# A nanobody against a DUF6385 domain

The surface this nanobody covers is a set of tyrosine-rich strands and neighboring loops, with several charged side chains among them. It belongs to a DUF6385 domain-containing protein from Actinomycetes.

Target sequence: MRESHTAILERRNALDHDHLTEPFECAWASEATFYVYPTGPGPAVRLRAECSADGQRWVPHGADTEVAADGSGARLPLSHFDGWLRLRLSRSDDSATTVAYDVYLTLKE

Starting nanobody: EVQLVESGGGLVQAGGSLRLSCAASGSIFRILTSRWYRQAPGKQRELVASIYDNGDTYYVDSVKGRFTISRDNAENTLYLQMNSLKPEDTAVYYCWDLVFGDEIVAYWGQGTQVTVSS

Here is the predicted structure of the unmutated complex.
């Protein structure tokens, strides 16, 4: 039986600065995917996954992608991670915007 | 595959009310986040309201206190109750559902016209 779980990590985060999602324990999972859905078009947003063995010391996972300016959203699948994951979100510019971002993490055994 | 179909739009006088519905059909295990958007002629599509899987809601300032988003998870139906309608609310209204499955996928409805006359 394949276990799966979905967590919402951010609700309407405005990304008025670089943001790190709360660490999420995922040692039981072999697959993980971050999903980011903007509320509309806005500045591009760089997404970079980070992983950690202990939830305190973090290294880049290597997976990254971008939320396009057109507001369509982004999917960042990853494998080969340690017991903890988080997502770093960075806007491409500092311009004022009303766009906010929802972030989900799915995990599969 | 999931389809979203909006209904309940129409012509209403200022001060009136409408209730929009968005029925989701197809292979649906769970809807996570739902949103209503609107697009007035010559304008960009804009967010109106959101409802999250924990029941939290968000409204843009221009509709706060007048519009209520709700969702019937048993029927996979999203609602927008629109009270105290103004001519500025005239737009095509679109629903948007974020559907959980093997992947998370966002779906759009086709839109329903709301016209508010003075």
């Amino acid at each position: 039986m394949r276990e799966s779980h979905t967590a919402i990590l951010e609700r309407r985060n405005a990304l008025d600065h670089d943001h790190l999602t709360e660490p999420f324990e995922c040692a039981w999972a072999s697959e993980a995917t971050f999903y980011v859905y903007p509320t509309g078009p806005g500045p591009a947003v760089r997404l970079r996954a980070e992983c950690s063995a202990d939830g305190q010391r973090w290294v880049p996972h290597g997976a990254d992608t971008e939320v396009a300016a057109d507001g369509s959203g982004a999917r960042l699948p990853l494998s080969h991670f340690d017991g903890w994951l988080r997502l770093r979100l960075s806007r491409s510019d500092d311009s004022a915007t009303t766009v906010a971002y929802d972030v989900y993490l799915t995990l599969k055994e | 595959e999931v389809q979203l179909v909006e209904s309940g739009g129409g012509l209403v006088q200022a001060g009136g009310s409408l209730r929009l519905s968005c029925a989701a059909s197809g292979s649906i295990f769970r809807i996570l986040t739902s949103r209503w958007y609107r697009q007035a002629p010559g304008k960009q599509r804009e967010l109106v309201a959101s409802i999250y899987d924990n029941g939290d809601t968000y409204y843009v300032d221009s509709v706060k206190g007048r519009f209520t988003i709700s969702r019937d998870n048993a029927e996979n139906t999203l609602y927008l109750q629109m009270n105290s309608l103004k001519p500025e609310d005239t737009a095509v209204y679109y629903c948007w559902d974020l559907v959980f499955g093997d992947e998370i996928v966002a779906y759009w409805g086709q839109g329903t016209q709301v016209t508010v006359s003075s």

None of these binders has been made or assayed; all structures and binding effects are predictions. Residues are numbered sequentially along each chain, not by an antibody scheme.

At the start, the binder's CDR3 lies against target Tyr35, Tyr37 and Tyr104. CDR1 reaches target Tyr104 and Asp102, while CDR2 faces target Arg11 and Arg12. Each variant is built on the running best and compared with it, and its substitutions carry forward only if it improves on that design.

## Variant 1: L32D and N54D

The effect of L32D and N54D on binding is predicted to be favorable, and both carry forward. In CDR1, binder position 32 trades nonpolar contact with target Tyr104 for a hydrogen bond. In CDR2, binder Asn54 only grazes target Arg11, whereas Asp54 forms a salt bridge with it. Charge pairing plausibly helps, though neither substitution is tested alone.

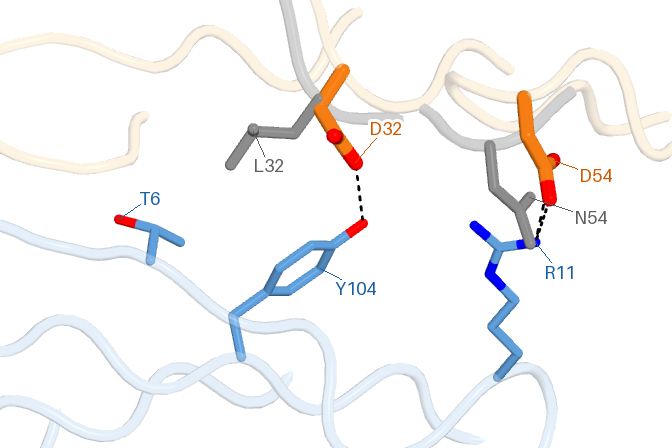
L32D and N54D near target Thr6, Arg11 and Tyr104, with old side chains gray, new ones orange and target residues blue. Dashes in these pictures mark polar contacts in a single prediction; some don't hold up in repeat predictions, and the text doesn't count them.

## Variant 2: D32L, T33N and Y58E

Swapped into the running best, D32L, T33N and Y58E are predicted to impair binding. Binder positions 32 and 33 both give up hydrogen bonds to target Tyr104, although Leu32 rests against it. Binder Glu58 gains a salt bridge to target Arg12, but binder Asp53 loses its own to target Arg11. The losses may outweigh the new pairing.

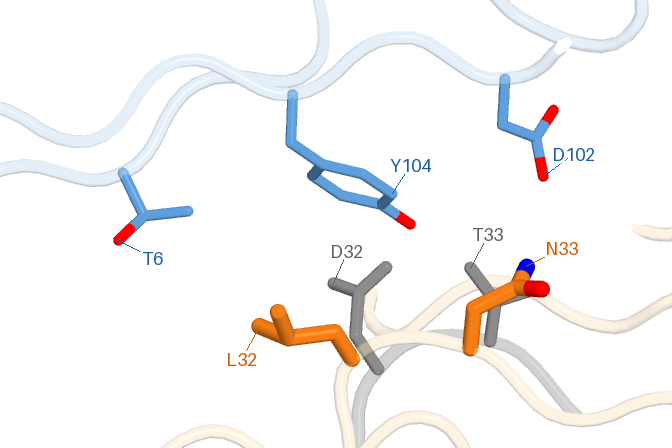
T33N and D32L with target Thr6, Asp102 and Tyr104.

## Variant 3: F100L

If the binder undergoes F100L, its complex with the target is expected to form more readily, so Leu100 is kept. At this CDR3 position, phenylalanine touches target Thr6 and Tyr104, and leucine only Thr6. Binder Glu103 regains close contact with target Arg75. A smaller side chain may let the loop settle better, but the contacts do not clearly explain the gain.

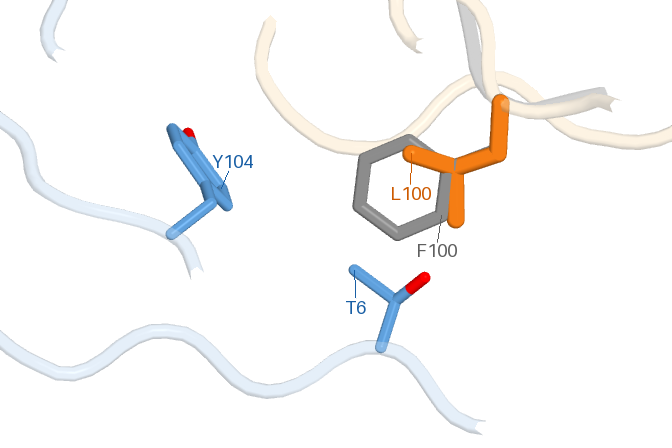
F100L with target Thr6 and Tyr104.

## Variant 4: D53N

The computed effect of D53N on binding is detrimental. Binder Asp53 in CDR2 forms a salt bridge with target Arg11, which asparagine merely brushes. Since the two side chains are similar in shape and no other contact changes, the lost negative charge is the likely cause.

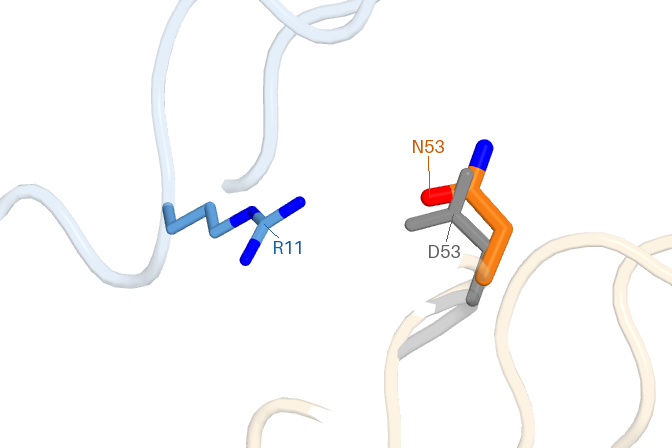
D53N with target Arg11.

## Variant 5: L98G

Introduced into the running best, L98G severely impairs predicted binding. Binder Leu98 in CDR3 nestles against target Tyr37 and Tyr104; with glycine, the nanobody cannot be placed reliably. Removing the side chain probably leaves a gap beside the rings and may also loosen the loop.

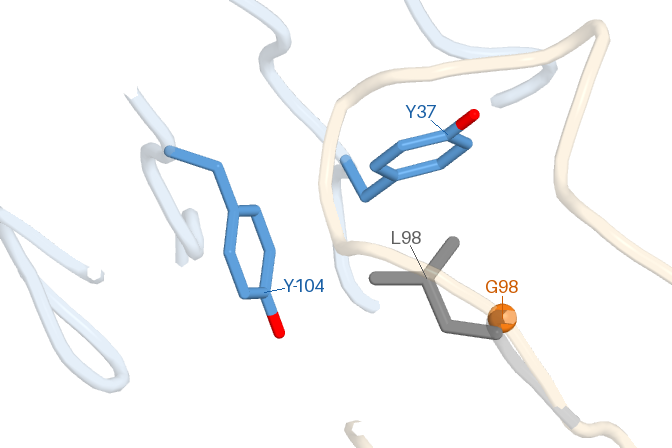
L98G overlaid on the earlier pose, with target Tyr37 and Tyr104.

## Variant 6: Y52L and L98F

If the binder takes on Y52L and L98F, the complex is expected to form far less readily. Binder Tyr52 in CDR2 lies against target Ile8, Arg11 and Asp102 and hydrogen-bonds to Asp102. Leucine cannot make that bond, and binder Phe98 may crowd the target's tyrosines. No dependable binding mode emerges, and either substitution could be responsible.

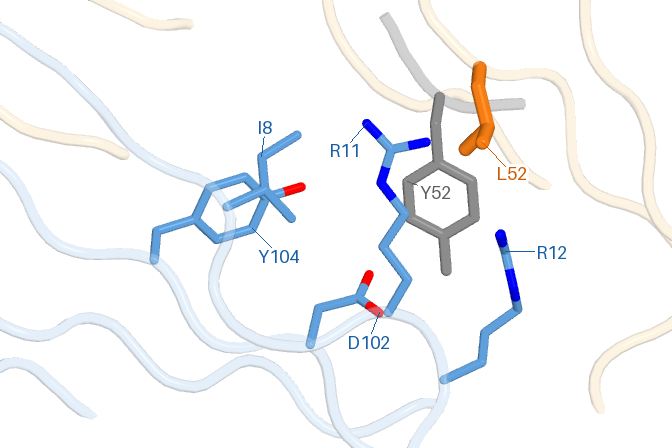
Y52L with target Ile8, Arg11, Arg12, Asp102 and Tyr104.

## Variant 7: T33M, D102M and A106W

Together, T33M, D102M and A106W have a strongly detrimental predicted effect on binding. In the running best, binder Thr33 hydrogen-bonds to target Tyr104, the backbone of binder Asp102 bonds to target Lys108, and binder Ala106 touches target Tyr37. All the replacements are larger, so crowding is plausible, but the variant's placement is too uncertain to show it.

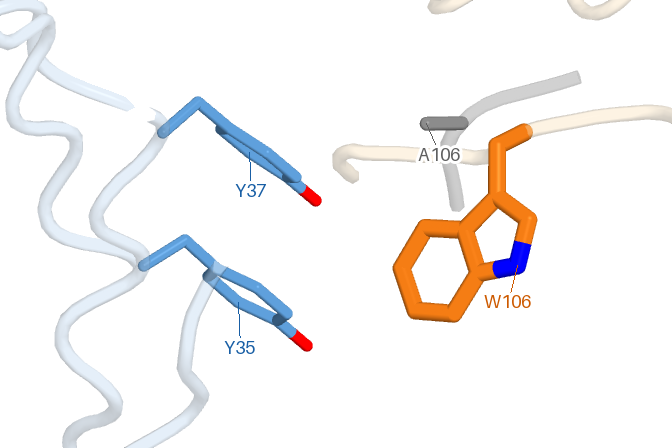
A106W with target Tyr35 and Tyr37.

## Variant 8: Y52D and I104L

Swapped in, Y52D and I104L are predicted to weaken binding greatly. Binder Asp52 forms salt bridges with target Arg11 and Arg12 but abandons target Ile8 and Asp102, while binder Asp54 and Asp56 lose their pairing with Arg11. The added acid seems to compete with its neighbors. In CDR3, binder Leu104 bonds through its backbone to target Tyr35 and Tyr37 but lacks isoleucine's side-chain contact with Tyr37.

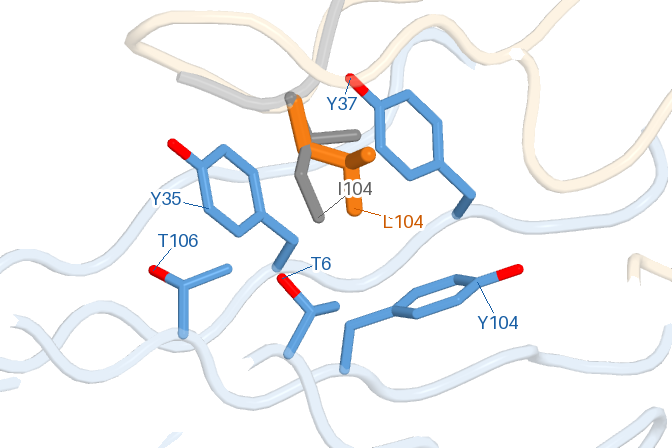
I104L with target Thr6, Tyr35, Tyr37, Tyr104 and Thr106.

## Variant 9: Y58P, D102L and I104T

With Y58P, D102L and I104T, the modelled complex forms much less readily. The nanobody shifts: binder position 58 leaves target Arg12, and binder position 102 leaves target Lys108. Binder Thr104 only skims target Thr39 and Thr98, away from the tyrosines that isoleucine covers. A smaller, polar side chain may hold those rings poorly, and proline may distort CDR2.

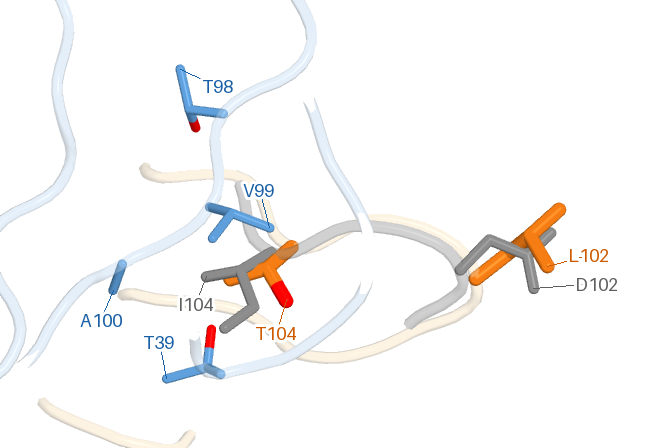
I104T and D102L, with the old binder overlaid on the new pose, near target Thr39, Thr98, Val99 and Ala100.

## Variant 10: R35N, D54N and D102S

The expected effect of R35N, D54N and D102S on binding is very unfavorable. Binder Arg35 in CDR1 hydrogen-bonds to the backbone of target Tyr37 and Pro38, touches Thr39 and pairs with target Asp102. The shorter, neutral asparagine does none of this. Binder Asn54 also releases target Arg11. Binder Ser102 keeps the backbone bond to target Lys108, so the other substitutions look more costly.

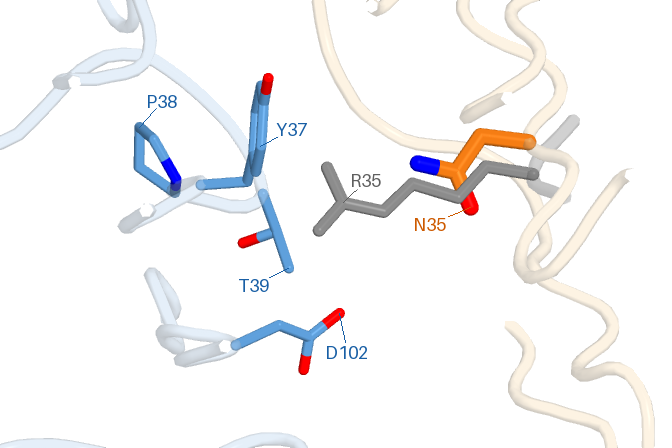
R35N with target Tyr37, Pro38, Thr39 and Asp102.

## Variant 11: D32G, Y58D and D102E

Placed in the running best, D32G, Y58D and D102E reduce predicted binding. Binder Gly32 loses the hydrogen bond to target Tyr104. Binder Asp58 gains a salt bridge to target Arg12, and binder Glu102 exchanges a backbone bond to target Lys108 for a salt bridge. However, binder Asp53 parts from target Arg11, and binder Ala106 from target Tyr37. As in variant 2, new charge pairs do not ensure a net gain.

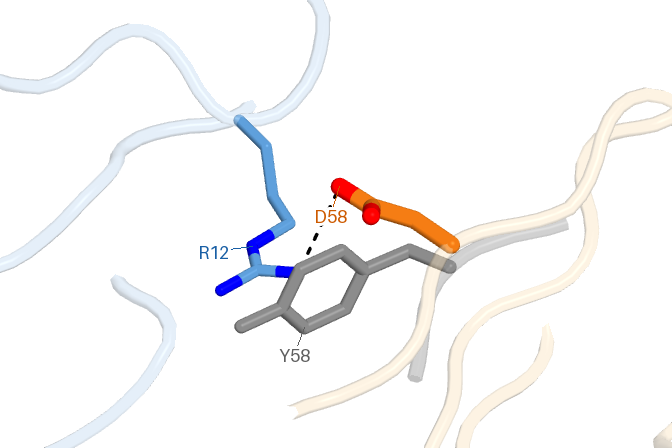
Y58D with target Arg12.

## Variant 12: D32L, T33G and L98V

If the binder undergoes D32L, T33G and L98V, the complex is predicted to form more readily, and this becomes the running best. Binder positions 32 and 33 surrender their hydrogen bonds to target Tyr104, but Leu32 now lies against both that ring and target Thr6. Binder Val98 retains leucine's contacts with target Tyr37 and Tyr104.

A snugger nonpolar fit may explain the gain, though no single substitution can be credited. Binder Asp53 also loses its salt bridge to target Arg11, so neither that pairing nor the hydrogen bonds appear indispensable.

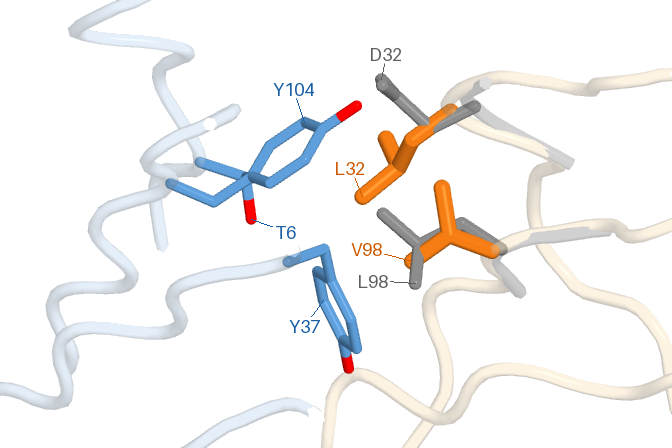
L98V and D32L with target Thr6, Tyr37 and Tyr104.

## Variant 13: Y52I and D54L

The modelled effect of Y52I and D54L on binding is severely detrimental, with no trustworthy placement on the target. In the running best, binder Tyr52 hydrogen-bonds to target Arg12 as well as Asp102, and binder Asp54 pairs with target Arg11. Aliphatic side chains offer neither interaction and probably suit this charged patch poorly.

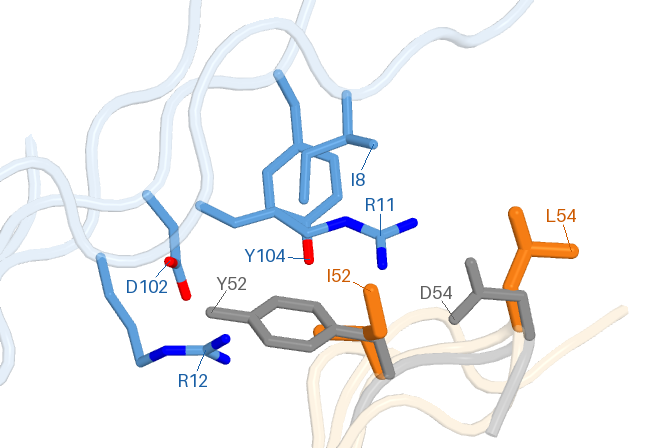
Y52I and D54L overlaid on the earlier pose, with target Ile8, Arg11, Arg12, Asp102 and Tyr104.

## Variant 14: Y52T, T57L and D102L

Swapped into the running best, Y52T, T57L and D102L sharply impair predicted binding. Binder Thr52 has a hydroxyl but apparently lacks tyrosine's reach, and only grazes target Arg11. Binder Leu57 loses threonine's faint contact with target Arg12, and binder Leu102 loses the backbone bond to target Lys108. Binder Asp56 also stops pairing with target Arg11.

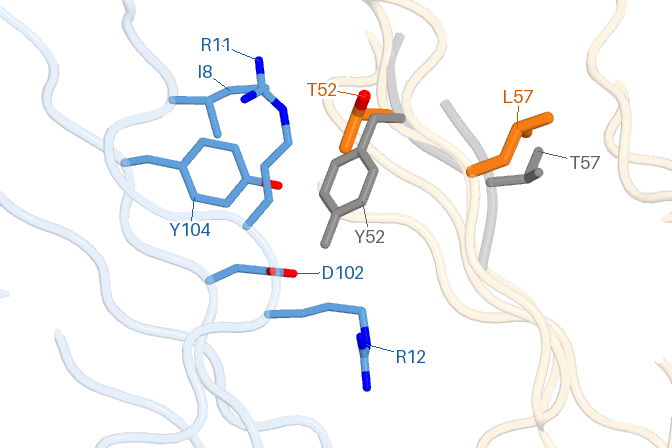
Y52T and T57L with target Ile8, Arg11, Arg12, Asp102 and Tyr104.

## Variant 15: R35P and D102A

Given R35P and D102A, the binder is expected to form its complex far less readily. It adopts a different orientation. Of arginine's network, binder Pro35 retains only a light touch on target Thr39, and binder Ala102 leaves target Lys108. Proline cannot supply arginine's charge or hydrogen bonds and may also disturb the binder's strand.

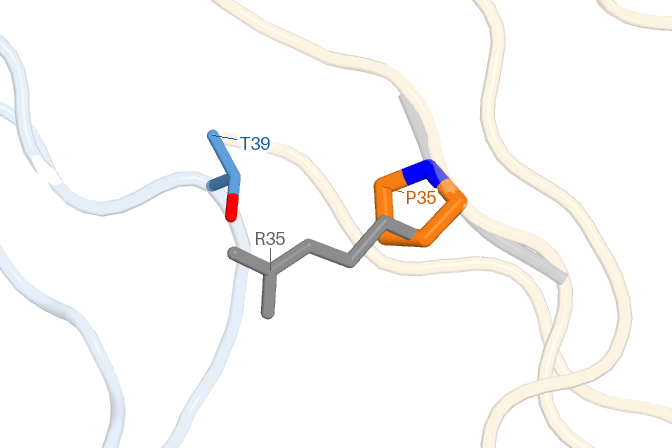
R35P, with the old binder overlaid on the new pose, near target Thr39.

## Variant 16: Y52F, E103R and I104F

The predicted effect of Y52F, E103R and I104F on binding is strongly unfavorable. Binder Phe52 lacks the hydroxyl for bonding to target Arg12 and Asp102. Binder Arg103 puts a positive charge where glutamate pairs with target Arg75, and binder Phe104 may be too bulky for isoleucine's place among the target's tyrosines. Without a reliable structure, these causes remain conjecture.

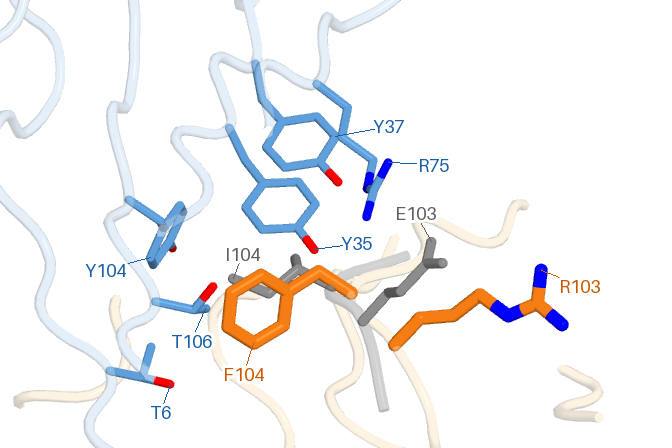
I104F and E103R overlaid on the earlier pose, with target Thr6, Tyr35, Tyr37, Arg75, Tyr104 and Thr106.

## Variant 17: D54L, L100Y and E103V

Introduced together, D54L, L100Y and E103V greatly weaken computed binding and leave the binding mode unresolved. They remove the binder acids that pair with target Arg11 and Arg75, a likely cost. They also return a ring to binder position 100, where leucine only brushes target Thr6 and Thr106.

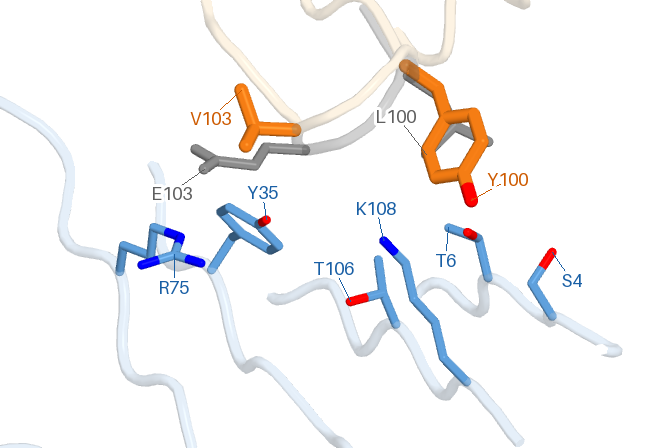
E103V and L100Y overlaid on the earlier pose, with target Ser4, Thr6, Tyr35, Arg75, Thr106 and Lys108.

## Variant 18: L32I, Y52Q and W96E

If the binder undergoes L32I, Y52Q and W96E, the complex is predicted to form much less readily, and no credible arrangement is found. Binder Ile32 reshapes the side chain touching target Thr6 and Tyr104. Binder Gln52 lacks the ring that meets target Ile8, and binder Glu96 puts a charge where tryptophan rests against target Tyr37. Lost aromatic contact may be the main cost.

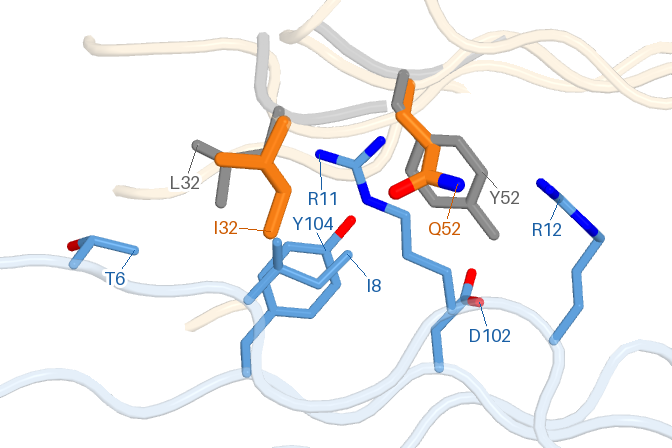
Y52Q and L32I overlaid on the earlier pose, with target Thr6, Ile8, Arg11, Arg12, Asp102 and Tyr104.

## Variant 19: Y52W, T57F and V98Y

The expected effect of Y52W, T57F and V98Y on binding is highly detrimental. Each enlarges a binder side chain: position 52 beside target Ile8 and Asp102, position 57 near target Arg12, and position 98 against target Tyr37 and Tyr104. Overcrowding is plausible, although the complex is too poorly defined to locate a clash.

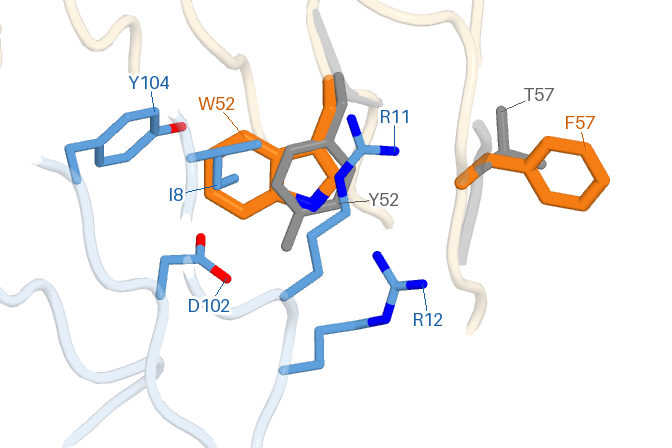
Y52W and T57F overlaid on the earlier pose, with target Ile8, Arg11, Arg12, Asp102 and Tyr104.

## The final design and what the target favors

Variant 12 is the best overall, with a confidently modelled interface and far better predicted binding than the start. Its net substitutions are T33G, N54D, L98V and F100L.

Final sequence: EVQLVESGGGLVQAGGSLRLSCAASGSIFRILGSRWYRQAPGKQRELVASIYDDGDTYYVDSVKGRFTISRDNAENTLYLQMNSLKPEDTAVYYCWDVVLGDEIVAYWGQGTQVTVSS

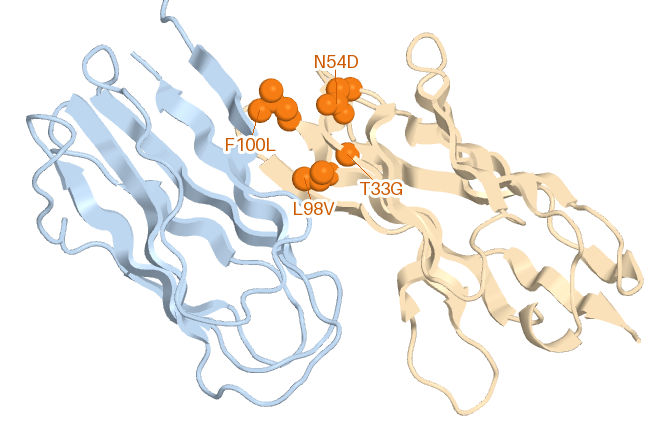
The final complex, with the target pale blue, the binder pale orange and side chains that differ from the start as orange spheres.

The predictions favor nonpolar cover for the target's tyrosines. Binder Ile104 contacts target Tyr35, Tyr37 and Tyr104 and adds backbone hydrogen bonds, supported by binder Leu32, Trp96, Val98 and Ala106. Binder position 98 suits valine or leucine, and position 100 does better with leucine than phenylalanine.

Around target Asp102, they favor binder Arg35 for its reach and charge, and binder Tyr52 for its ring and hydroxyl. Every variant replacing either fares far worse, though always alongside other substitutions.

The target's arginines favor well-placed acids: binder Asp53, Asp54 and Asp56 near Arg11 and Arg12, and binder Glu103 opposite Arg75. Binder Asp102 holds target Lys108 through its backbone, so its side-chain preference is less certain.

The predictions argue against glycine at binder position 98 and against neutralizing binder Asp53. More tentatively, they discourage large rings at binder positions 98, 104 and 106, and extra acids at 52 or 58, whose new salt bridges come with the loss of existing ones.